Notes on a minibinder for phage DNA-packaging protein B from Weissella, one substitution set at a time

The target is the putative phage DNA-packaging protein B from Weissella, possibly a single domain of it.

Target sequence: MTPESLLSSVKVALRTTTLDEDLDAEILMLIKSAMSDLKVNGIVSDRFILAEKDLVTNAIILYVKAHWGYDNPDAARQLSTYELLKTNLSIHSQYGG

Starting binder sequence: MSEKEKELAAKLAKLAPQMEELYKKYKSGKFSASDFEKAKEILKKMNAIAEEIIYNEDEDENQ

Modelled complex:
């Protein structure tokens, strides 16, 4: 899984359809940051499918959404959701694996 | 804060202490198979909250 392969999905989640290369670069940087954070926390699989849902992809989207834009009033709640997902996924990666 | 955001906050407030407890057990080596089953159940709930944030937040923002 590459950061570029997620760009379209993340842009939909951010409700943006702009064709701005500088904006895309910021989004890609945030996706890369999320992937690195997950990897550091022991989440080594690119995918975690639960009921046909990819939870790793959802975690990445949440991370980007929480960091997207200046002064996001919902950022704390979005980041808390990401952190709880990350913690649970890391247990699944290490204990269940 | 929208009504959807209040609902999500309430769900998170219920799940966060349960995850904190499970993580403490995991770090201390006291994590059982039944704890793992609980973690799986919580993961389903957390993903449902995540998808509400990702896909449905804007549709319900004014409600």
């Amino acid at each position: 899984m590459t950061p570029e392969s997620l760009l379209s999905s993340v842009k939909v989640a951010l409700r943006t359809t702009t064709l701005d290369e500088d904006l895309d670069a910021e989004i890609l940087m945030l996706i890369k940051s999320a992937m690195s954070d997950l990897k550091v926390n022991g989440i080594v699989s690119d995918r975690f499918i639960l009921a046909e849902k990819d939870l790793v992809t959802n975690a990445i989207i949440l991370y980007v959404k929480a960091h997207w834009g200046y002064d996001n009033p919902d950022a704390a709640r979005q980041l808390s959701t990401y952190e709880l997902l990350k913690t649970n996924l890391s247990i699944h990666s290490q204990y269940g694996g | 804060m929208s009504e959807k955001e209040k609902e999500l906050a309430a769900k998170l407030a219920k799940l966060a202490p349960q995850m904190e407890e499970l993580y403490k057990k995991y770090k201390s080596g006291k994590f059982s198979a039944s704890d793992f089953e609980k973690a799986k159940e919580i993961l389903k709930k957390m993903n449902a909250i995540a998808e509400e944030i990702i896909y449905n937040e804007d549709e319900d923002e004014n409600q």

No binding measurements stand behind anything below; the structures and the effects on binding alike are computed predictions.

Following A9Q, E51I and I53L, binding to the target is predicted to be enhanced relative to the starting design. A9 is on helix 1 and only grazes target R77, while Q9 packs against it. On helix 2, E51 hydrogen-bonds target N58 and lies along K53; I51 keeps just a light touch on N58. I53 sits against target L62, Q78 and T81, and L53 holds all three and adds R77. The fuller contact at 9 and 53 probably outweighs the lost hydrogen bond, though the three changes aren't separated. All three carry forward, and this variant becomes the reference.

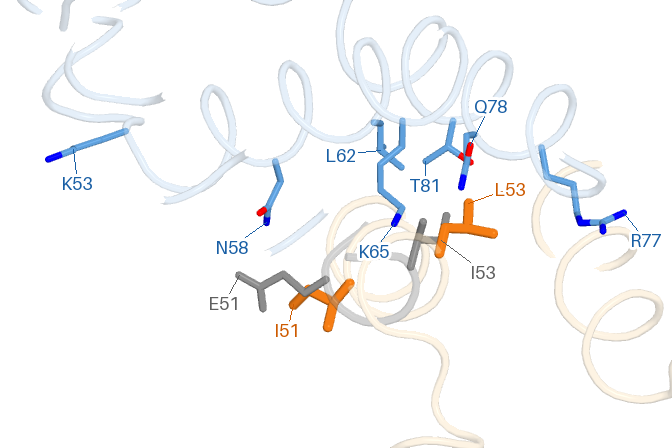
Close-up of I53L and E51I with target residues K53, N58, L62, K65, R77, Q78 and T81; the old side chains are gray, the new ones orange and the target's residues blue. These views use one predicted model apiece and draw its polar contacts as dashes; the text follows the consensus of the predictions, so the two can differ.

For L22W, Y26N and L43T, binding to the target is predicted to be much lower than for the reference. L22 and Y26 are on helix 1, L43 on helix 2. W22 touches target I91 as lightly as L22 does. Y26 packs on target I91, Q94 and Y95 and hydrogen-bonds Q94, but N26 only brushes them. L43 packs on target L55, N88 and H92; T43 keeps L55 and makes hydrogen bonds to N88 and H92. The binder also shifts on the target, and A16 loses L84. A likely reason is that smaller, polar side chains fill the space at 26 and 43 less well. The reference stays as it was.

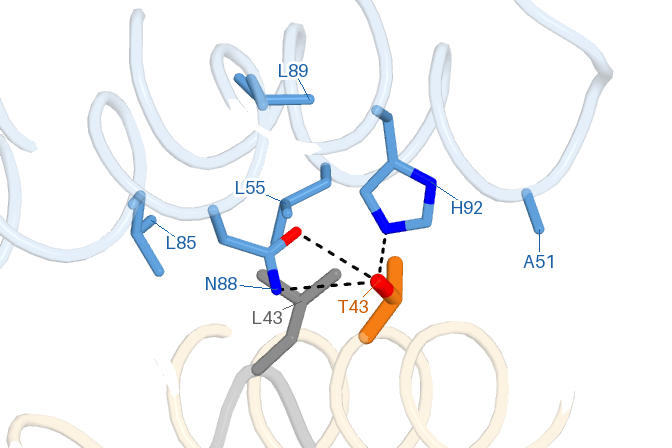
Close-up of L43T with target residues A51, L55, L85, N88, L89 and H92.

For the binder in complex with the target, the E5M, Y23I and F36V variant is predicted to be a strongly affinity-reducing change. In the reference, E5 on helix 1 forms a salt bridge with target R77, despite having the like-charged D74 nearby. Y23, further along that helix, packs on target T87 and I91, and F36 on helix 2 packs on H92 and Y95. The variant has no reliably modelled bound structure, so its new contacts can't be read. Methionine can't replace the salt bridge, and both aromatic rings are gone, but which loss matters most is unknown. The reference is unchanged.

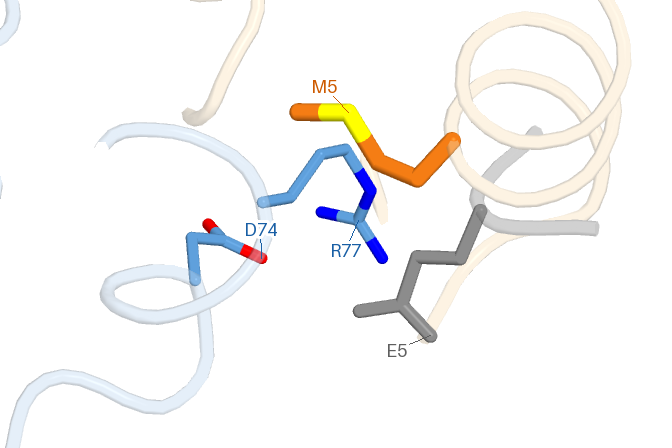
Close-up of E5M with target residues D74 and R77.

Binder with E5M, A16K and A39H: a far weaker hit than the reference, by prediction. E5 again gives up its salt bridge to target R77. A16, on helix 1, is a small residue packed on target L84, and A39, on helix 2, hydrogen-bonds target N88 through its backbone. Once more the model gives no trustworthy placement for the variant. A long, charged lysine in place of an alanine facing a leucine is a plausible problem, but the three substitutions can't be told apart. None is kept.

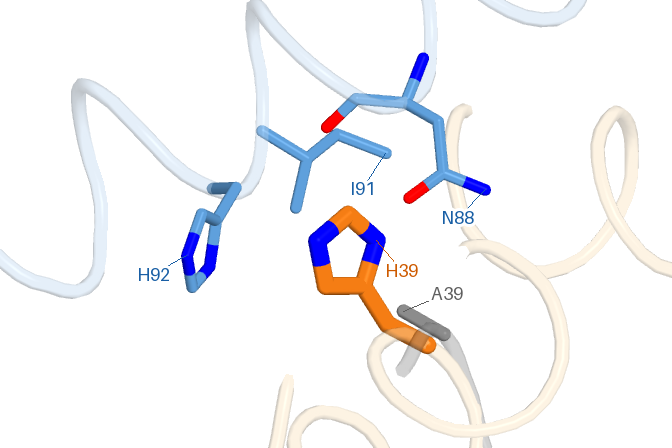
Close-up of A39H with target residues N88, I91 and H92.

Following M19H and E59M, binding to the target is predicted to be greatly reduced. M19, on helix 1, packs on target L84, T87 and N88. H19 still reaches all three and adds a hydrogen bond to T87, so the local contacts don't show a problem there. E59, in the loop after helix 2, has a salt bridge with target R15, and M59 has no steady contact at all. Losing that charge pair may contribute, though it seems a thin explanation for so large a drop. The reference keeps M19 and E59.

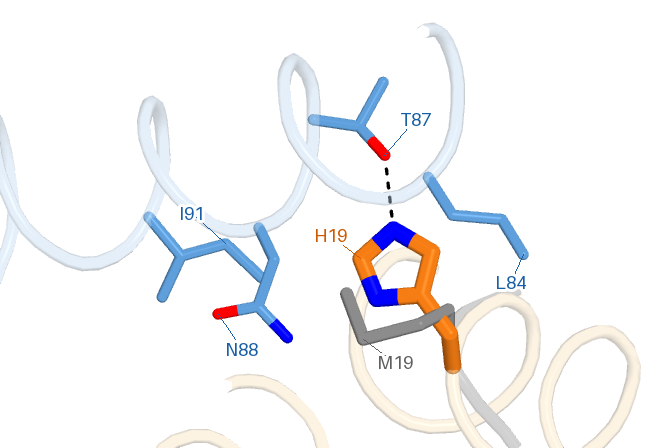
Close-up of M19H with target residues L84, T87, N88 and I91.

For Y26F and M46L, binding to the target is predicted to be higher than for the reference. Y26, on helix 1, packs on target I91, Q94 and Y95 and hydrogen-bonds Q94. F26 keeps the packing and loses the hydrogen bond. M46, on helix 2, packs on target L84, L85 and N88, while L46 keeps the two leucines and drops N88. Nothing in these contacts explains the gain. They do suggest that the ring at 26 can manage without its hydroxyl. Both substitutions carry forward into the new reference.

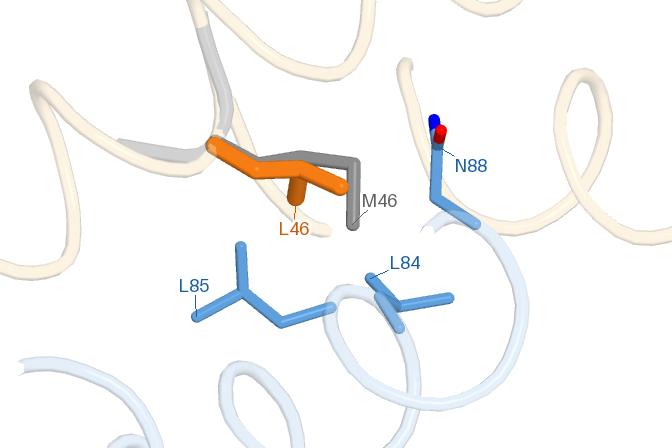
Close-up of M46L with target residues L84, L85 and N88.

For the binder in complex with the target, the M19A, A50I and I51V variant is predicted to be a strongly affinity-reducing change. A19 only grazes target L84 and N88 and no longer meets T87. On helix 2, A50 packs on target L62, and I50 spreads further, onto N58, L62, T81 and L85. V51 touches N58 as faintly as I51 does. Elsewhere, E5 and L53 stop packing on R77, and A39 loses its backbone hydrogen bond to N88. The shortened side chain at 19 is a likely contributor, and the extra contact from I50 doesn't make up for the losses. The reference stands.

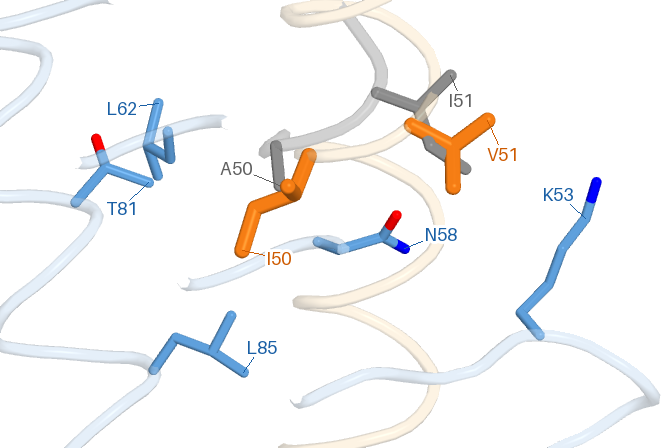
Close-up of A50I and I51V with target residues K53, N58, L62, T81 and L85.

Binder with L12S, M19Y and Y55S: a far weaker hit than the reference, by prediction. L12, on helix 1, packs on target R77 and T81, and S12 has only a hydrogen bond to T81. Y19 gains hydrogen bonds to T87 and N88 and reaches I91, but gives up L84. Y55, on helix 2, lightly touches target R15 and I61, and S55 holds nothing steadily. Nearby, Y23 loses T87 and F26 loses Y95. The likeliest reading is that new hydrogen bonds don't repay the lost nonpolar packing. None of the three is retained.

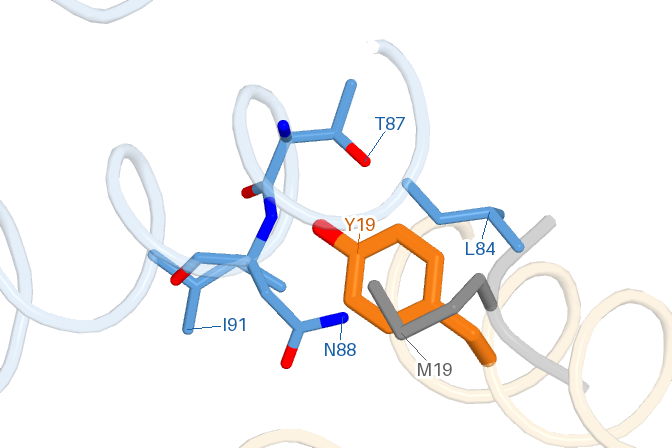
Close-up of M19Y with target residues L84, T87, N88 and I91.

Following E5Q and N47H, binding to the target is predicted to be essentially unaltered. Q5 swaps the salt bridge with target R77 for a hydrogen bond to D74 and still packs on R77. N47, on helix 2, packs on target L55 and hydrogen-bonds N58; H47 does both and packs on N58 too. Uncharged glutamine also ends the like-charge clash with D74, which may offset the lost salt bridge. With no gain, the reference retains E5 and N47.

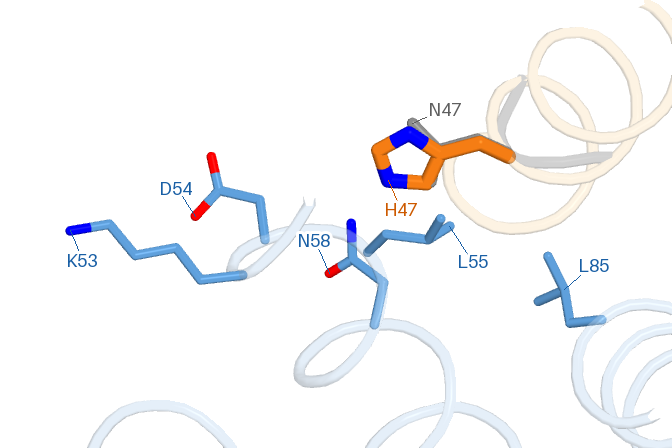
Close-up of N47H with target residues K53, D54, L55, N58 and L85.

For A39L, I42H and A50N, binding to the target is predicted to be far lower than for the reference. All three positions are on helix 2. L39 packs on target N88, I91 and H92, but the backbone hydrogen bond to N88 disappears. I42 barely touches N88, and H42 has no steady contact. N50 keeps L62, adds L85 and hydrogen-bonds the backbone of N58. Over on helix 1, L12 loses R77 and T81, and A16 loses L84. One or more of the new side chains may be too bulky for the helices to sit as before. The reference is unchanged.

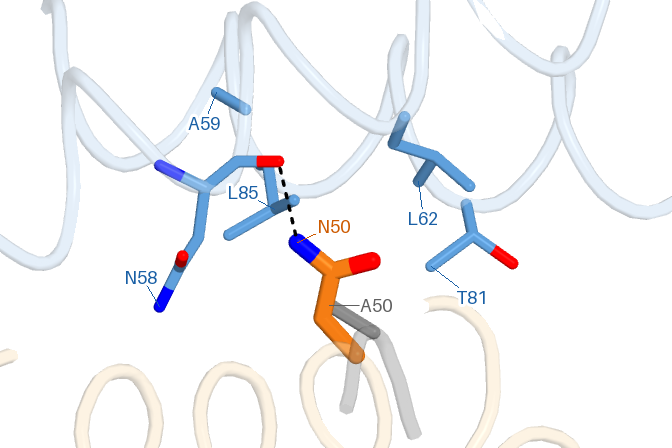
Close-up of A50N with target residues N58, A59, L62, T81 and L85.

For the binder in complex with the target, the A16I, I54Y and Y55Q variant is predicted to be an affinity-reducing change. I16 packs on target L84 just as A16 does. I54, near the end of helix 2, packs on target N58, I61, L62 and K65; Y54 gains hydrogen bonds to N58 and, through its backbone, K65, but loses L62. Q55 trades a light touch on I61 for one on K53. Losing the nonpolar contact with L62 is a possible cause, but the combination leaves it uncertain. The reference keeps its original residues.

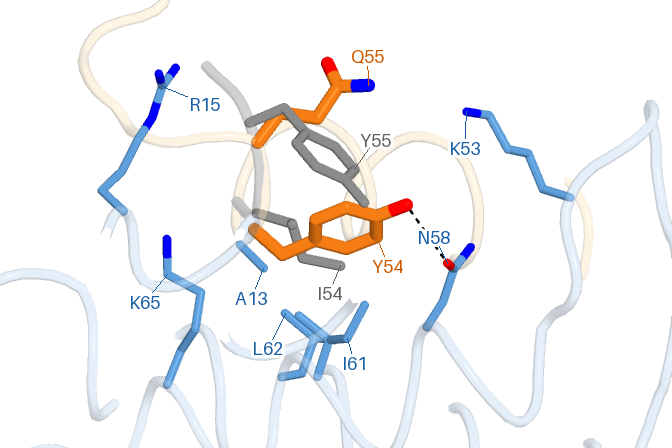
Close-up of I54Y and Y55Q with target residues A13, R15, K53, N58, I61, L62 and K65.

Binder with Q9S and N47H: a comparable hit to the reference, by prediction. Q9 packs on target R77, and the shorter S9 makes a hydrogen bond to it instead. H47 keeps L55 and N58 and adds contact with E52, including a hydrogen bond. Both positions hold on to their main target partners, which fits the flat result. Neither substitution is carried forward.

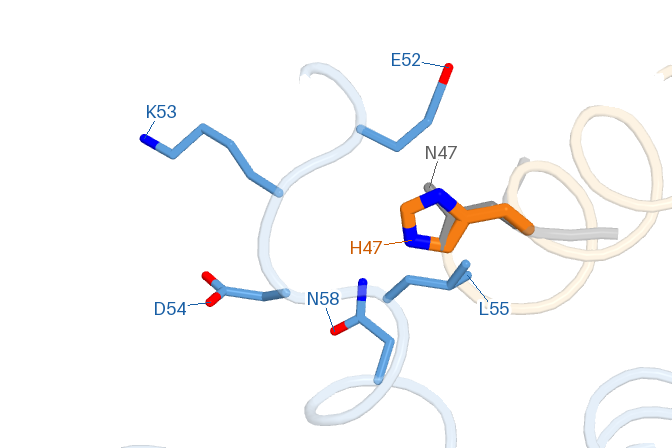
Close-up of N47H with target residues E52, K53, D54, L55 and N58.

Following L12D, L43A and I49M, binding to the target is predicted to be reduced. D12 leaves target R77 and T81 for a hydrogen bond to S80. L43 packs on target L55, N88, L89 and H92, whereas A43 just brushes three of them and misses L89. I49 and M49, on helix 2, both touch T81 only lightly. The loss of two large nonpolar side chains probably explains much of this, without showing how it divides between them. The reference stays put.

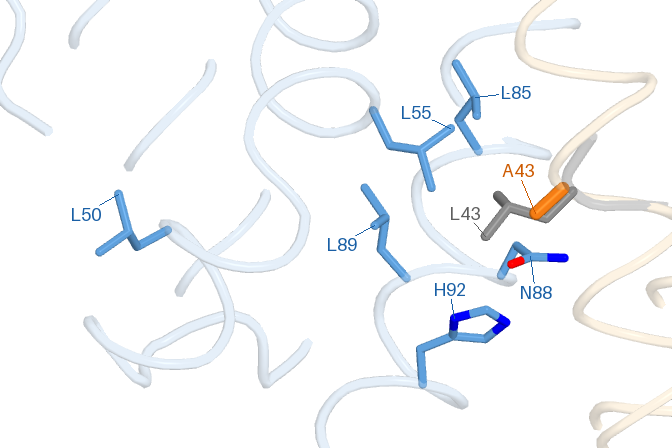
Close-up of L43A with target residues L50, L55, L85, N88, L89 and H92.

For K4R, A33E and N47H, binding to the target is predicted to be higher than for the reference. K4, at the start of helix 1, has no steady contact, while R4 forms a salt bridge with target D74. A33, at the start of helix 2, barely touches target Y95, and E33 does no more. H47 keeps L55 and the hydrogen bond to N58, and also packs on D54. The new opposite-charge pair at D74 is a reasonable explanation, though not an isolated one. All three substitutions join the reference.

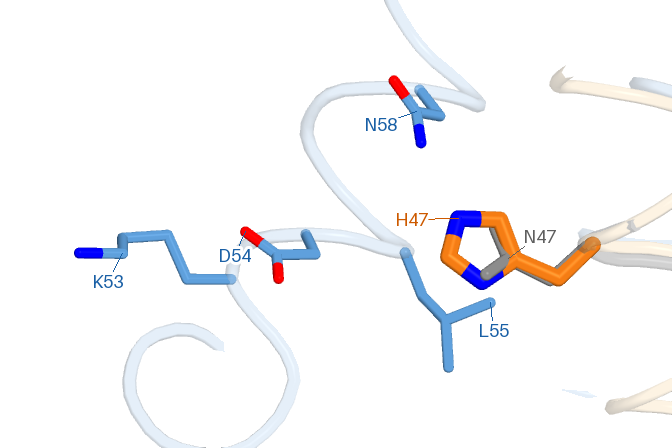
Close-up of N47H with target residues K53, D54, L55 and N58.

For the binder in complex with the target, the I42L, L53A and E57R variant is predicted to be a strongly affinity-reducing change. L42 touches target N88 as lightly as I42 does. L53 packs on target L62, D74, R77, Q78 and T81, and A53 only grazes L62, K65 and Q78. E57, in the loop after helix 2, has a salt bridge with target K65, and R57, now of like charge to K65, finds no steady partner. Lost packing at 53 and lost charge pairing at 57 both look costly. The reference keeps I42, L53 and E57.

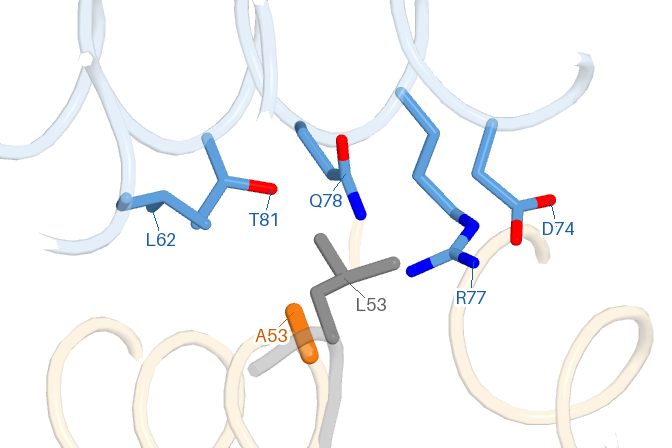
Close-up of L53A with target residues L62, D74, R77, Q78 and T81.

Binder with L46M, H47Y and N56Y: a weaker hit than the reference, by prediction. M46 packs on target L84 and L85 and regains N88. Y47 keeps L55 but loses D54 and N58, including the hydrogen bond. N56, in the loop after helix 2, faintly touches target R15, and Y56 has no steady contact. The lost polar partner at 47 is the clearest change, though the other two may matter. None is adopted.

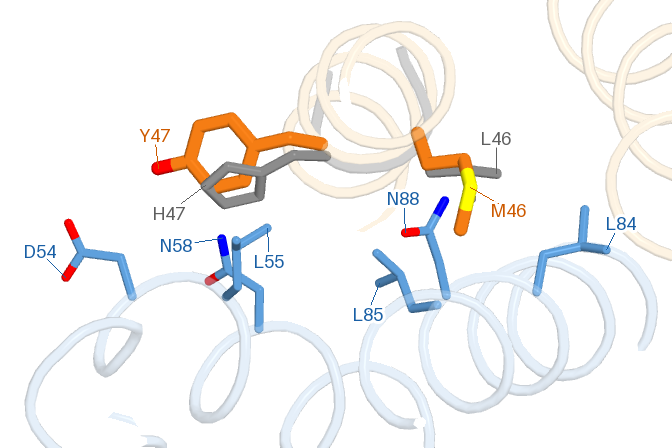
Close-up of L46M and H47Y with target residues D54, L55, N58, L84, L85 and N88.

That leaves the K4R, A33E and N47H variant as the overall best, predicted to bind far better than the starting design. It carries eight substitutions: K4R, A9Q, Y26F, A33E, M46L, N47H, E51I and I53L.

Final binder sequence: MSEREKELQAKLAKLAPQMEELYKKFKSGKFSESDFEKAKEILKKLHAIAIELIYNEDEDENQ

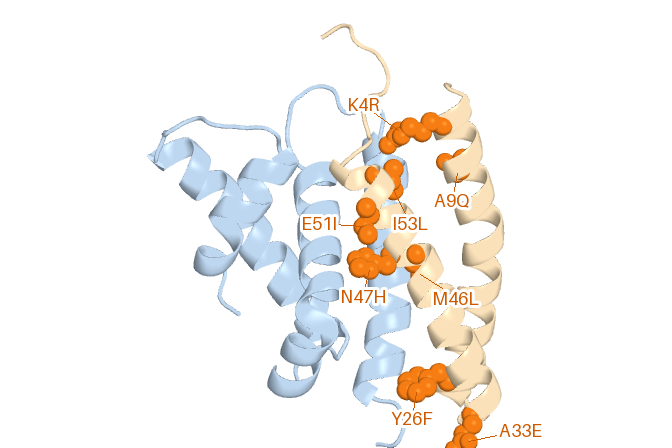
The whole final complex, with the target in pale blue, the binder in pale orange and the side chains that differ from the start as orange spheres.

So what does this target want from a binder? The predictions favor two helices with a mostly nonpolar face and charged or polar groups around it. On helix 1, they favor leucine at 12 against target R77 and T81, small alanine at 16 against L84, and methionine at 19 against L84, T87 and N88. Histidine, alanine and tyrosine at 19 all come in much weaker variants, always alongside other changes. Aromatic rings suit 23, 26 and 36, around target T87, I91, H92 and Y95, and phenylalanine is enough at 26.

On helix 2, large nonpolar side chains fit best at 43, 53 and 54, with leucine at 46 favored more tentatively. Alanine at 39 goes with a backbone hydrogen bond to target N88, and alanine at 50 remains the safe choice. Position 47 wants a side chain that can hydrogen-bond N58. Histidine and asparagine both do so, and histidine's benefit appears in only one of three combinations.

Around the edge, the predictions favor arginine at 4 facing target D74, glutamate at 57 facing K65, and glutamate or glutamine at 5 near D74 and R77. Glutamine or serine will do at 9. What to avoid is trimming or adding polarity at the packed leucines, putting methionine at 5, or counting on a new hydrogen bond to pay for lost packing. Because the substitutions always came in groups, treat each of these as a lean, not a rule.